The target is a bacterial polyketide cyclase/dehydrase with the sequence: MKSYHFITNWELEASCAEVYKILKASDDLPRWWPSVYLKVKTIENGGENGLGKTIELYTKGWLPYTLRWQSRVTEVHPDDHSGFSLEALGDFVGRGIWTFTQEGPMCKIVYDWKIEAEKPLLKYLSFLFKPIFSANHHWAMRKGLESLKLELRRVRGESDVPAPPPPTFT

The starting design is a 74-residue minibinder: MIIKKYKGNFKDPKIIKELKEVRDALKKAMNSEPPVYPLDDGEPDLYEELKKKGIRYLVDVDDNGNVEIEIEID

A model of the two together, with the target as the first chain:
């Protein structure tokens, strides 16, 4: 079983509270981040502050290669909005850690994504395809930042915000 | 420049389907201009990312699950 470990650094002019609210609202992902999140279905509602919320995800990157997996919120920081964590099961097995740090007007975002891929191509031929799937992940995260910036403008009440990047090969 | 070559045969239809999807996506990337998105600051698509890293893929797969993959790395 082959593992992937990605560290993504984003920054944007926002409060960490704004970022926390947008990223934690997982049911909205297909609306504001449609390039990656094709479908989201809640399997289990979370308890206090969304802890334990479990969703089923149908996702892709740039490639038409799709993945079906579940995300469960395992850690939340609702008082200071410093981040939240999730575990993954299905085509991905592992965990993701979102960390938010306020530096003046900027929210610095770190996403630490460590997984083993269970989908056959990623599992059995990863030694050949790891570079292309890594590039695929980086593309997905770049579209995520672009989409988050647009969603922030919408949440702030701006009119005429452009549509987010669509999924490829639709 | 490093060339890696792989030949294989797969019977699992899911693997064959995935290989065909990657083959077709790579062909589209190599033969297409990148799509333009709102607020896109010229961020490269997948093909440009691979080209930037000096990585080129040639993937061929038939209906019987015979696969040939060639990877060139600068």
């Amino acid at each position: 079983m082959k593992s992937y470990h990605f560290i993504t650094n984003w920054e944007l002019e926002a409060s960490c509270a704004e970022v926390y609210k947008i990223l934690k609202a997982s049911d909205d992902l297909p609306r504001w981040w449609p390039s990656v999140y094709l479908k989201v279905k809640t399997i289990e509602n979370g308890g206090e502050n969304g802890l334990g919320k479990t969703i089923e995800l149908y996702t892709k990157g740039w490639l038409p290669y799709t993945l079906r997996w579940q995300s469960r919120v395992t850690e939340v920081h609702p008082d200071d909005h410093s981040g939240f964590s999730l575990e993954a099961l299905g085509d991905f097995v592992g965990r993701g850690i979102w960390t938010f740090t306020q530096e003046g007007p900027m929210c610095k975002i770190v996403y630490d994504w460590k997984i083993e891929a269970e989908k056959p191509l990623l599992k059995y031929l990863s030694f050949l395809f790891k570079p292309i799937f890594s590039a695929n992940h980086h593309w997905a995260m770049r579209k995520g930042l672009e989409s988050l910036k647009l969603e922030l403008r919408r949440v702030r009440g701006e009119s005429d915000v452009p549509a987010p990047p669509p999924p490829t090969f639709t | 420049m490093i060339i890696k070559k792989y030949k294989g045969n797969f019977k699992d239809p899911k693997i064959i389907k995935e290989l065909k999807e990657v083959r077709d996506a790579l062909k589209k990337a190599m033969n297409s201009e990148p799509p333009v998105y709102p607020l896109d600051d010229g961020e490269p698509d997948l093909y440009e990312e691979l080209k930037k890293k000096g990585i080129r893929y040639l993937v061929d797969v038939d209906d019987n699950g015979n696969v040939e993959i060639e990877i060139e790395i600068d």

The site is a largely hydrophobic helical stretch of the target, running from P120 through L128, F129 and I132 to the charged R142, K143 and E146. Target loops add W62 to Y65, K119 and F169. All structures and binding effects here come from computation, and none is an experimental measurement. Each variant is compared with its parent, the best design up to that point.

What does I71L do in the binder's third strand?

Prediction: The modelled interaction is essentially unchanged. Isoleucine rests against target L128, while leucine, equally hydrophobic but differently branched, only grazes it. The starting design remains the parent.

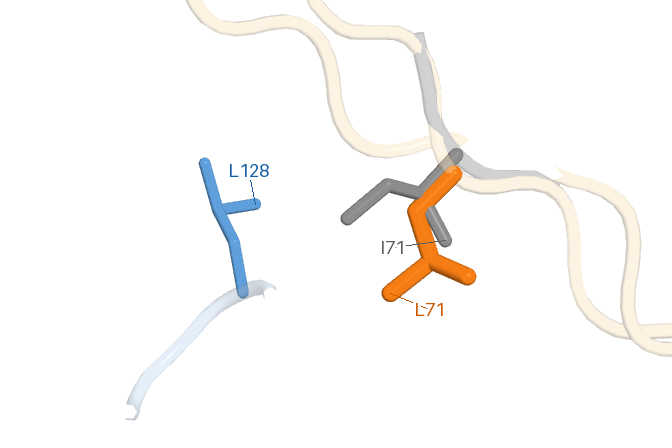
I71L beside target L128, with the old side chain gray, the new one orange and target residues blue. These views use one predicted model apiece and draw its polar contacts as dashes; the text goes by what most predictions agree on, which may be fewer bonds.

How do E18R and A29V fare together in the first helix?

Prediction: The calculation disfavors the pair, and finds no reliable binding position. In the parent, E18 forms a salt bridge with target K119 and hydrogen bonds to target Y65 and the L121 backbone, while A29 touches target W62. Putting a positive charge beside a lysine is a plausible culprit, but the substitutions are not separated.

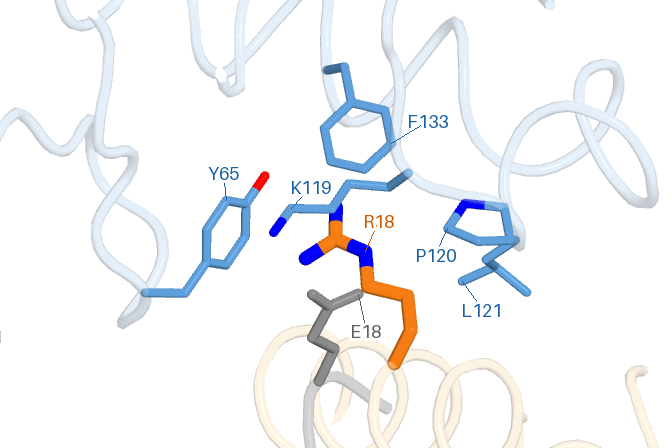
E18R with target Y65, K119, P120, L121 and F133.

What about Y37V in a loop, with L50I in the second helix?

Prediction: The modelled interaction gets weaker, and the binder's placement becomes uncertain. Y37 lies against target W139, K143, P165 and P166, and L50 against target I132. Valine has much less reach than tyrosine, and isoleucine suits a helix less well than leucine, so either could be responsible.

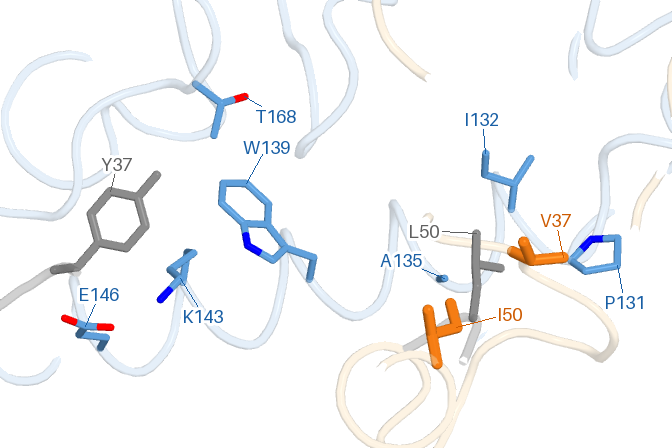
Y37V and L50I, overlaid on the parent's pose, with target P131, I132, A135, W139, K143, E146 and T168.

What follows from A25M in the first helix and P44T in a loop?

Prediction: This variant is disfavored, with no dependable docked arrangement. In the parent, the small A25 sits against target P64, and P44 just brushes target W139 and R142. Methionine may crowd the first spot, or losing proline may loosen the loop. The parent is kept.

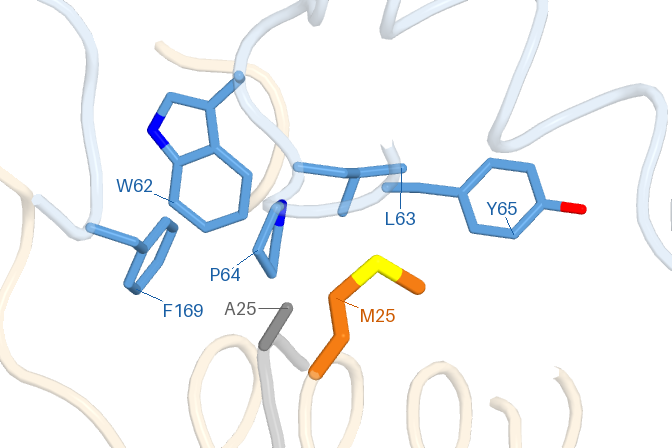
A25M with target W62, L63, P64, Y65 and F169.

What happens with the loop substitution L39P?

Prediction: The modelled interaction gets stronger, and L39P is carried forward. Leucine's contact with target L150 goes, and proline makes no lasting contact of its own.

The first helix also settles differently. Binder E21 now meets target P64, V22 meets target Y65, and K14 approaches the like-charged target K119. Binder E18 loses its packing against target K119 and its hydrogen bond to the L121 backbone, and L19 leaves target F129. Proline restricts the backbone, so the benefit may come indirectly through loop shape.

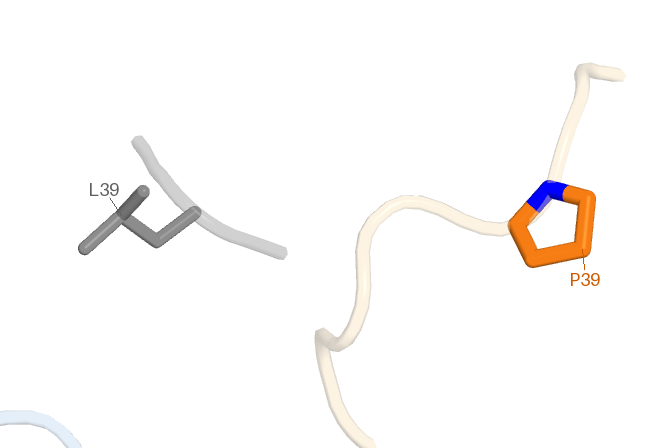
L39P, with the old binder overlaid on the new pose and no target residue near enough to draw.

What comes of V22M in the first helix, with L58F in the second strand?

Prediction: The calculation favors the pair, and both join the parent. V22 reaches only target Y65, whereas M22 also reaches target L121, F129 and F133. A long, flexible, nonpolar side chain suits such an aromatic-rich patch. Position 58 has no persistent target contact before or after, which makes M22 the likelier contributor, though it is not tested alone.

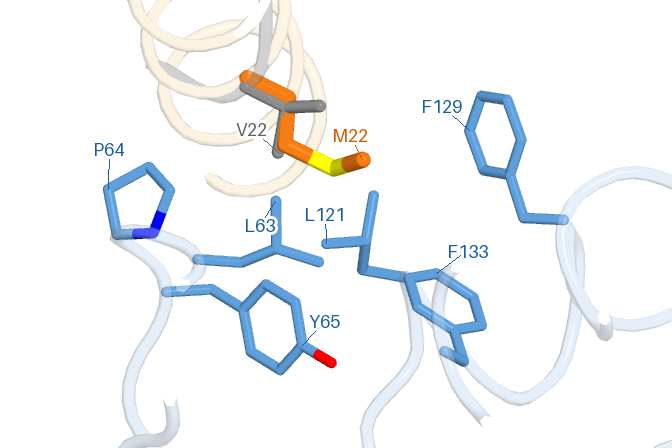
V22M with target L63, P64, Y65, L121, F129 and F133.

And next door, what does E21I do?

Prediction: The modelled interaction gets much weaker, and no trustworthy pose emerges. E21 lies against target P64, a contact that hardly explains so large an effect. Perhaps glutamate's flexibility and affinity for water suit this spot better than a rigid, branched hydrophobe does.

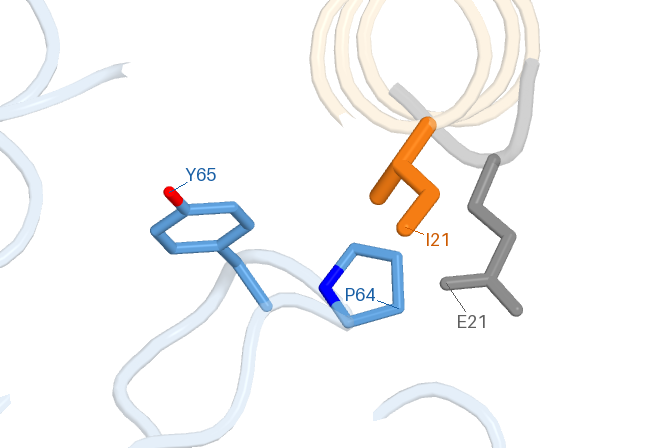
E21I with target P64 and Y65.

How does A29M fare, farther along that helix?

Prediction: It is favored and becomes part of the parent. Both residues touch target W62, but methionine can cover more of a tryptophan ring, which may explain the gain. Unlike the valine tried earlier in a pair, it is unbranched and comfortable in a helix. The gain comes despite binder E18 losing its packing with target Y65, and L50 with target A135.

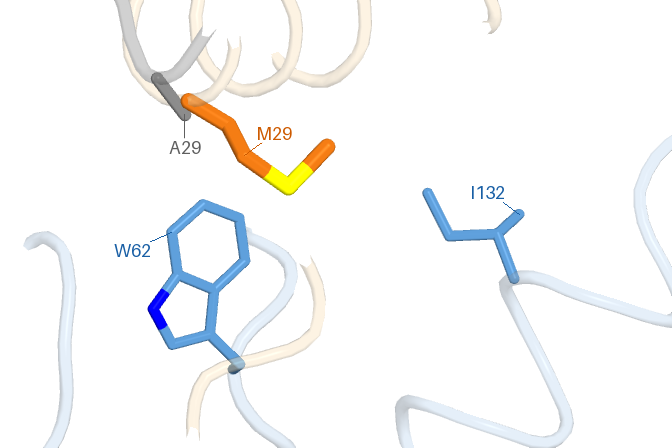
A29M with target W62 and I132.

What is the effect of D45V, just before the second helix?

Prediction: The modelled interaction weakens. Aspartate only skims target W139. Valine gains a contact with target R142, but binder L46 loses target I132. Aspartate often caps the start of a helix, which valine's side chain cannot do, so the substitution may unsettle its neighbour. D45 stays.

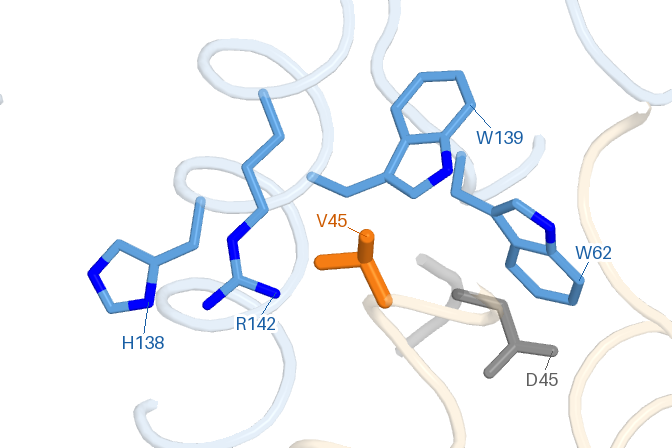
D45V with target W62, H138, W139 and R142.

What does I15L do in the first helix?

Prediction: The calculation shows no clear preference, so the parent stands. Isoleucine contacts target P120 and Y124, while leucine contacts target L121 instead, and binder E43 gains packing against target R142. One hydrophobic contact appears to substitute for another.

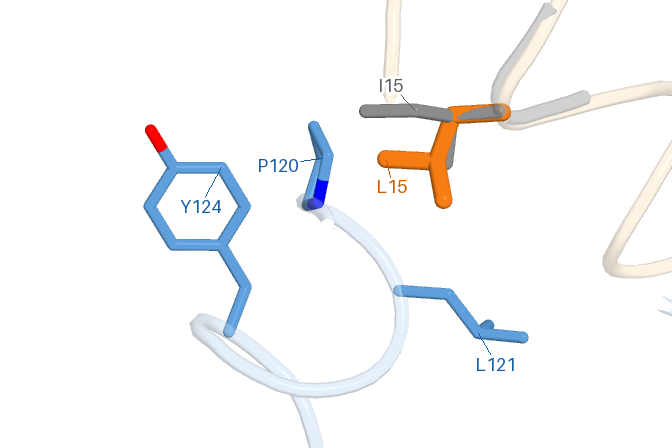
I15L with target P120, L121 and Y124.

How does the first helix respond to L26H?

Prediction: The modelled interaction gets weaker. Leucine packs against target I132, but the more polar histidine finds no stable partner. Binder L46 also loses I132, and E49 loses its hydrogen bond and packing with target H138.

New contacts appear, from binder K4 to target L128, I69 to target L125 and L71's forerunner I71 to target I132, yet they do not compensate. The nonpolar cover that the helices give I132 seems to matter more.

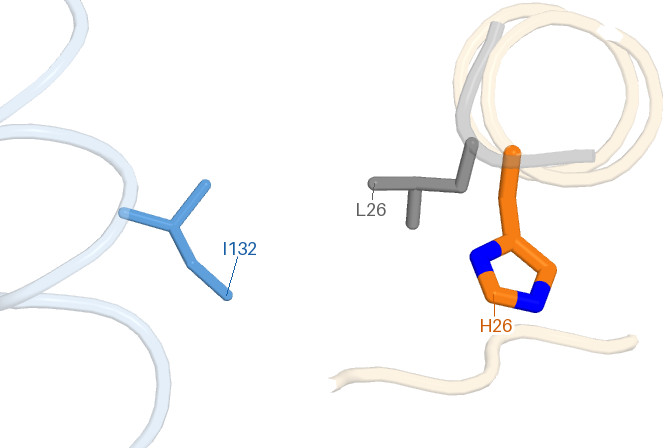
L26H with target I132.

What happens with E18A?

Prediction: The calculation strongly disfavors it and cannot place the binder with confidence. In this parent, E18 holds a salt bridge to target K119, which alanine cannot make. Together with the earlier variant containing E18R, this suggests that the position needs a negative charge facing that lysine.

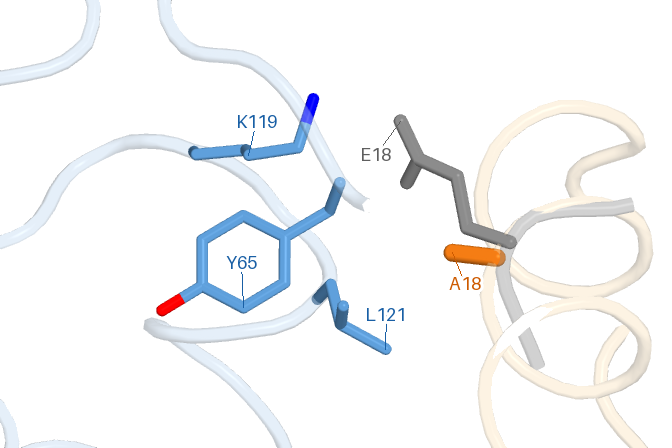
E18A, overlaid on the parent's pose, with target Y65, K119 and L121.

What about F10M, in the loop before the first helix?

Prediction: The modelled interaction becomes far weaker. Phenylalanine lies against target Y124 and L125, whereas methionine keeps no consistent contact. Binder L46 loses target I132 and L50 loses target P131, although Y57 gains a hydrogen bond to the target's I132 backbone. The broad, rigid ring probably anchors this end in a way a flexible chain cannot.

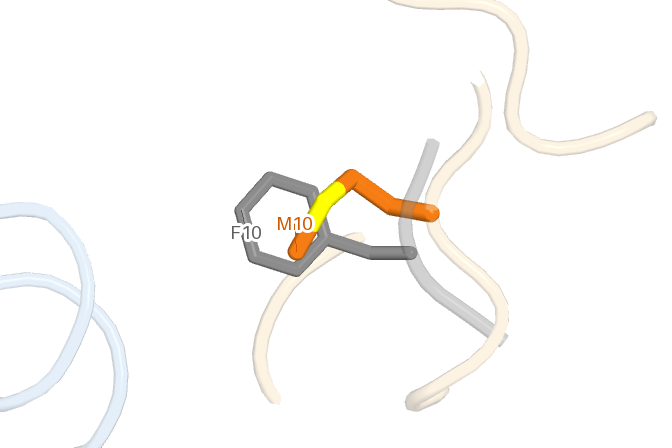
F10M, with the old binder overlaid on the new pose and no target residue within drawing range.

What does K14N change in the first helix?

Prediction: The modelled interaction stays about level, and K14 is retained. Lysine sits near the like-charged target K119, and asparagine removes that pairing without forming a lasting contact. The repulsion is probably mild, since flexible lysines can turn toward water.

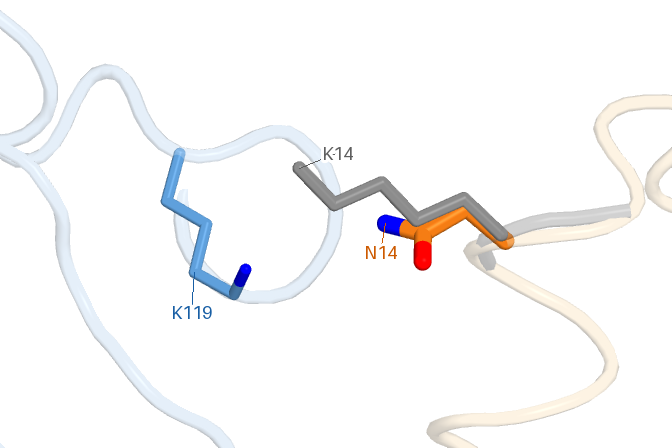
K14N with target K119.

What if I15L is combined with Y57I in the second strand?

Prediction: The pair is heavily disfavored, leaving the binding position unresolved. In the parent, I15 contacts target P120 and Y124, while Y57 hydrogen bonds to the target's L128 backbone and packs against its F129 and I132. Because I15L alone is neutral in this same parent, Y57I is the likely cause. Isoleucine offers neither the ring nor the hydroxyl.

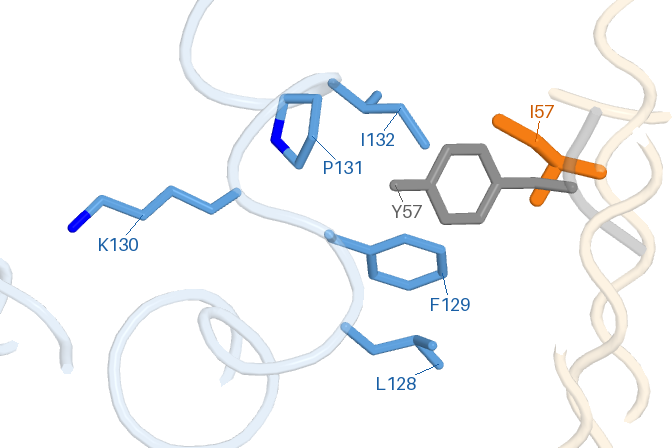
Y57I with target L128, F129, K130, P131 and I132.

What does I71L do in the present parent?

Prediction: The modelled interaction gets stronger, and the substitution is kept. Both side chains now pack against target L128. Elsewhere, binder E43 gains packing with target R142 and L50 loses target P131. These contacts do not clearly explain the gain, but the contrast with the neutral result in the starting design suggests that the intervening substitutions alter how leucine fits.

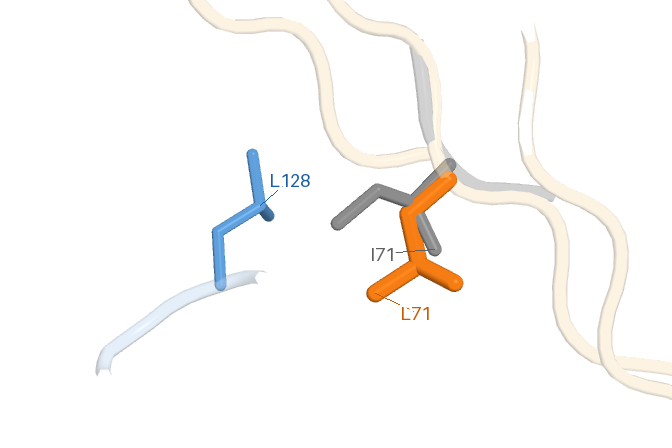
I71L with target L128.

How does L50N fare in the second helix?

Prediction: The modelled interaction is much weaker, with no convincing placement of the binder. Leucine covers target I132 and A135, nonpolar residues whose side chains offer asparagine no hydrogen bonds. Asparagine is also a poorer helix former, so both packing and helix stability may suffer.

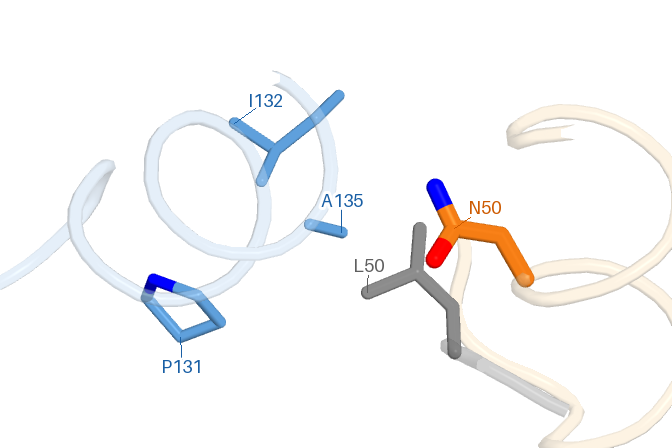
L50N with target P131, I132 and A135.

The best design overall carries V22M, A29M, L39P, L58F and I71L. The calculation favors it by a wide margin over the start and models its interface with confidence.

Its sequence is: MIIKKYKGNFKDPKIIKELKEMRDALKKMMNSEPPVYPPDDGEPDLYEELKKKGIRYFVDVDDNGNVEIELEID

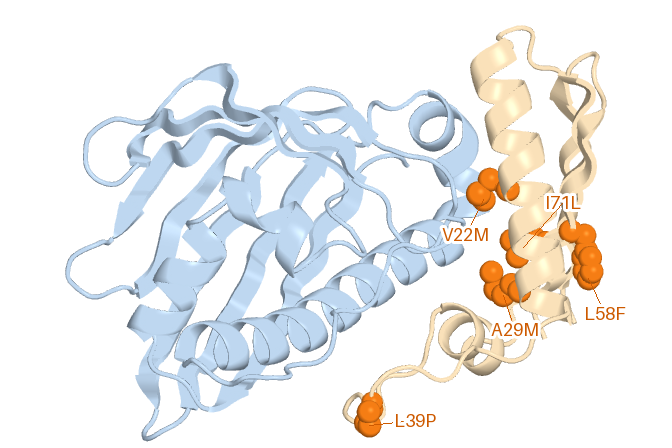
The final complex, with the target pale blue, the binder pale orange and side chains that differ from the start as orange spheres.

What, then, does this target want from a binder? The predictions favor a broad hydrophobic face. Binder F10 supplies a ring against target Y124 and L125, and Y57 supplies both a ring against target F129 and I132 and a hydroxyl for the L128 backbone. Leucines at binder positions 26 and 50 cover target I132, and leucine at 71 meets target L128. Methionine suits binder position 29 against target W62, and probably position 22 against target L63, Y65 and F129.

Around that face, the predictions favor an acidic residue at binder position 18 opposite target K119, along with E21, D45 and proline at 39. Binder E43 and E49 form modelled salt bridges with target R142, though neither is varied. Positions 14 and 15 tolerate the substitutions tried.

The calculation argues against polar side chains over target I132, removing the rings at binder positions 10 and 57, neutralizing E18, and replacing E21 or D45 with branched hydrophobes.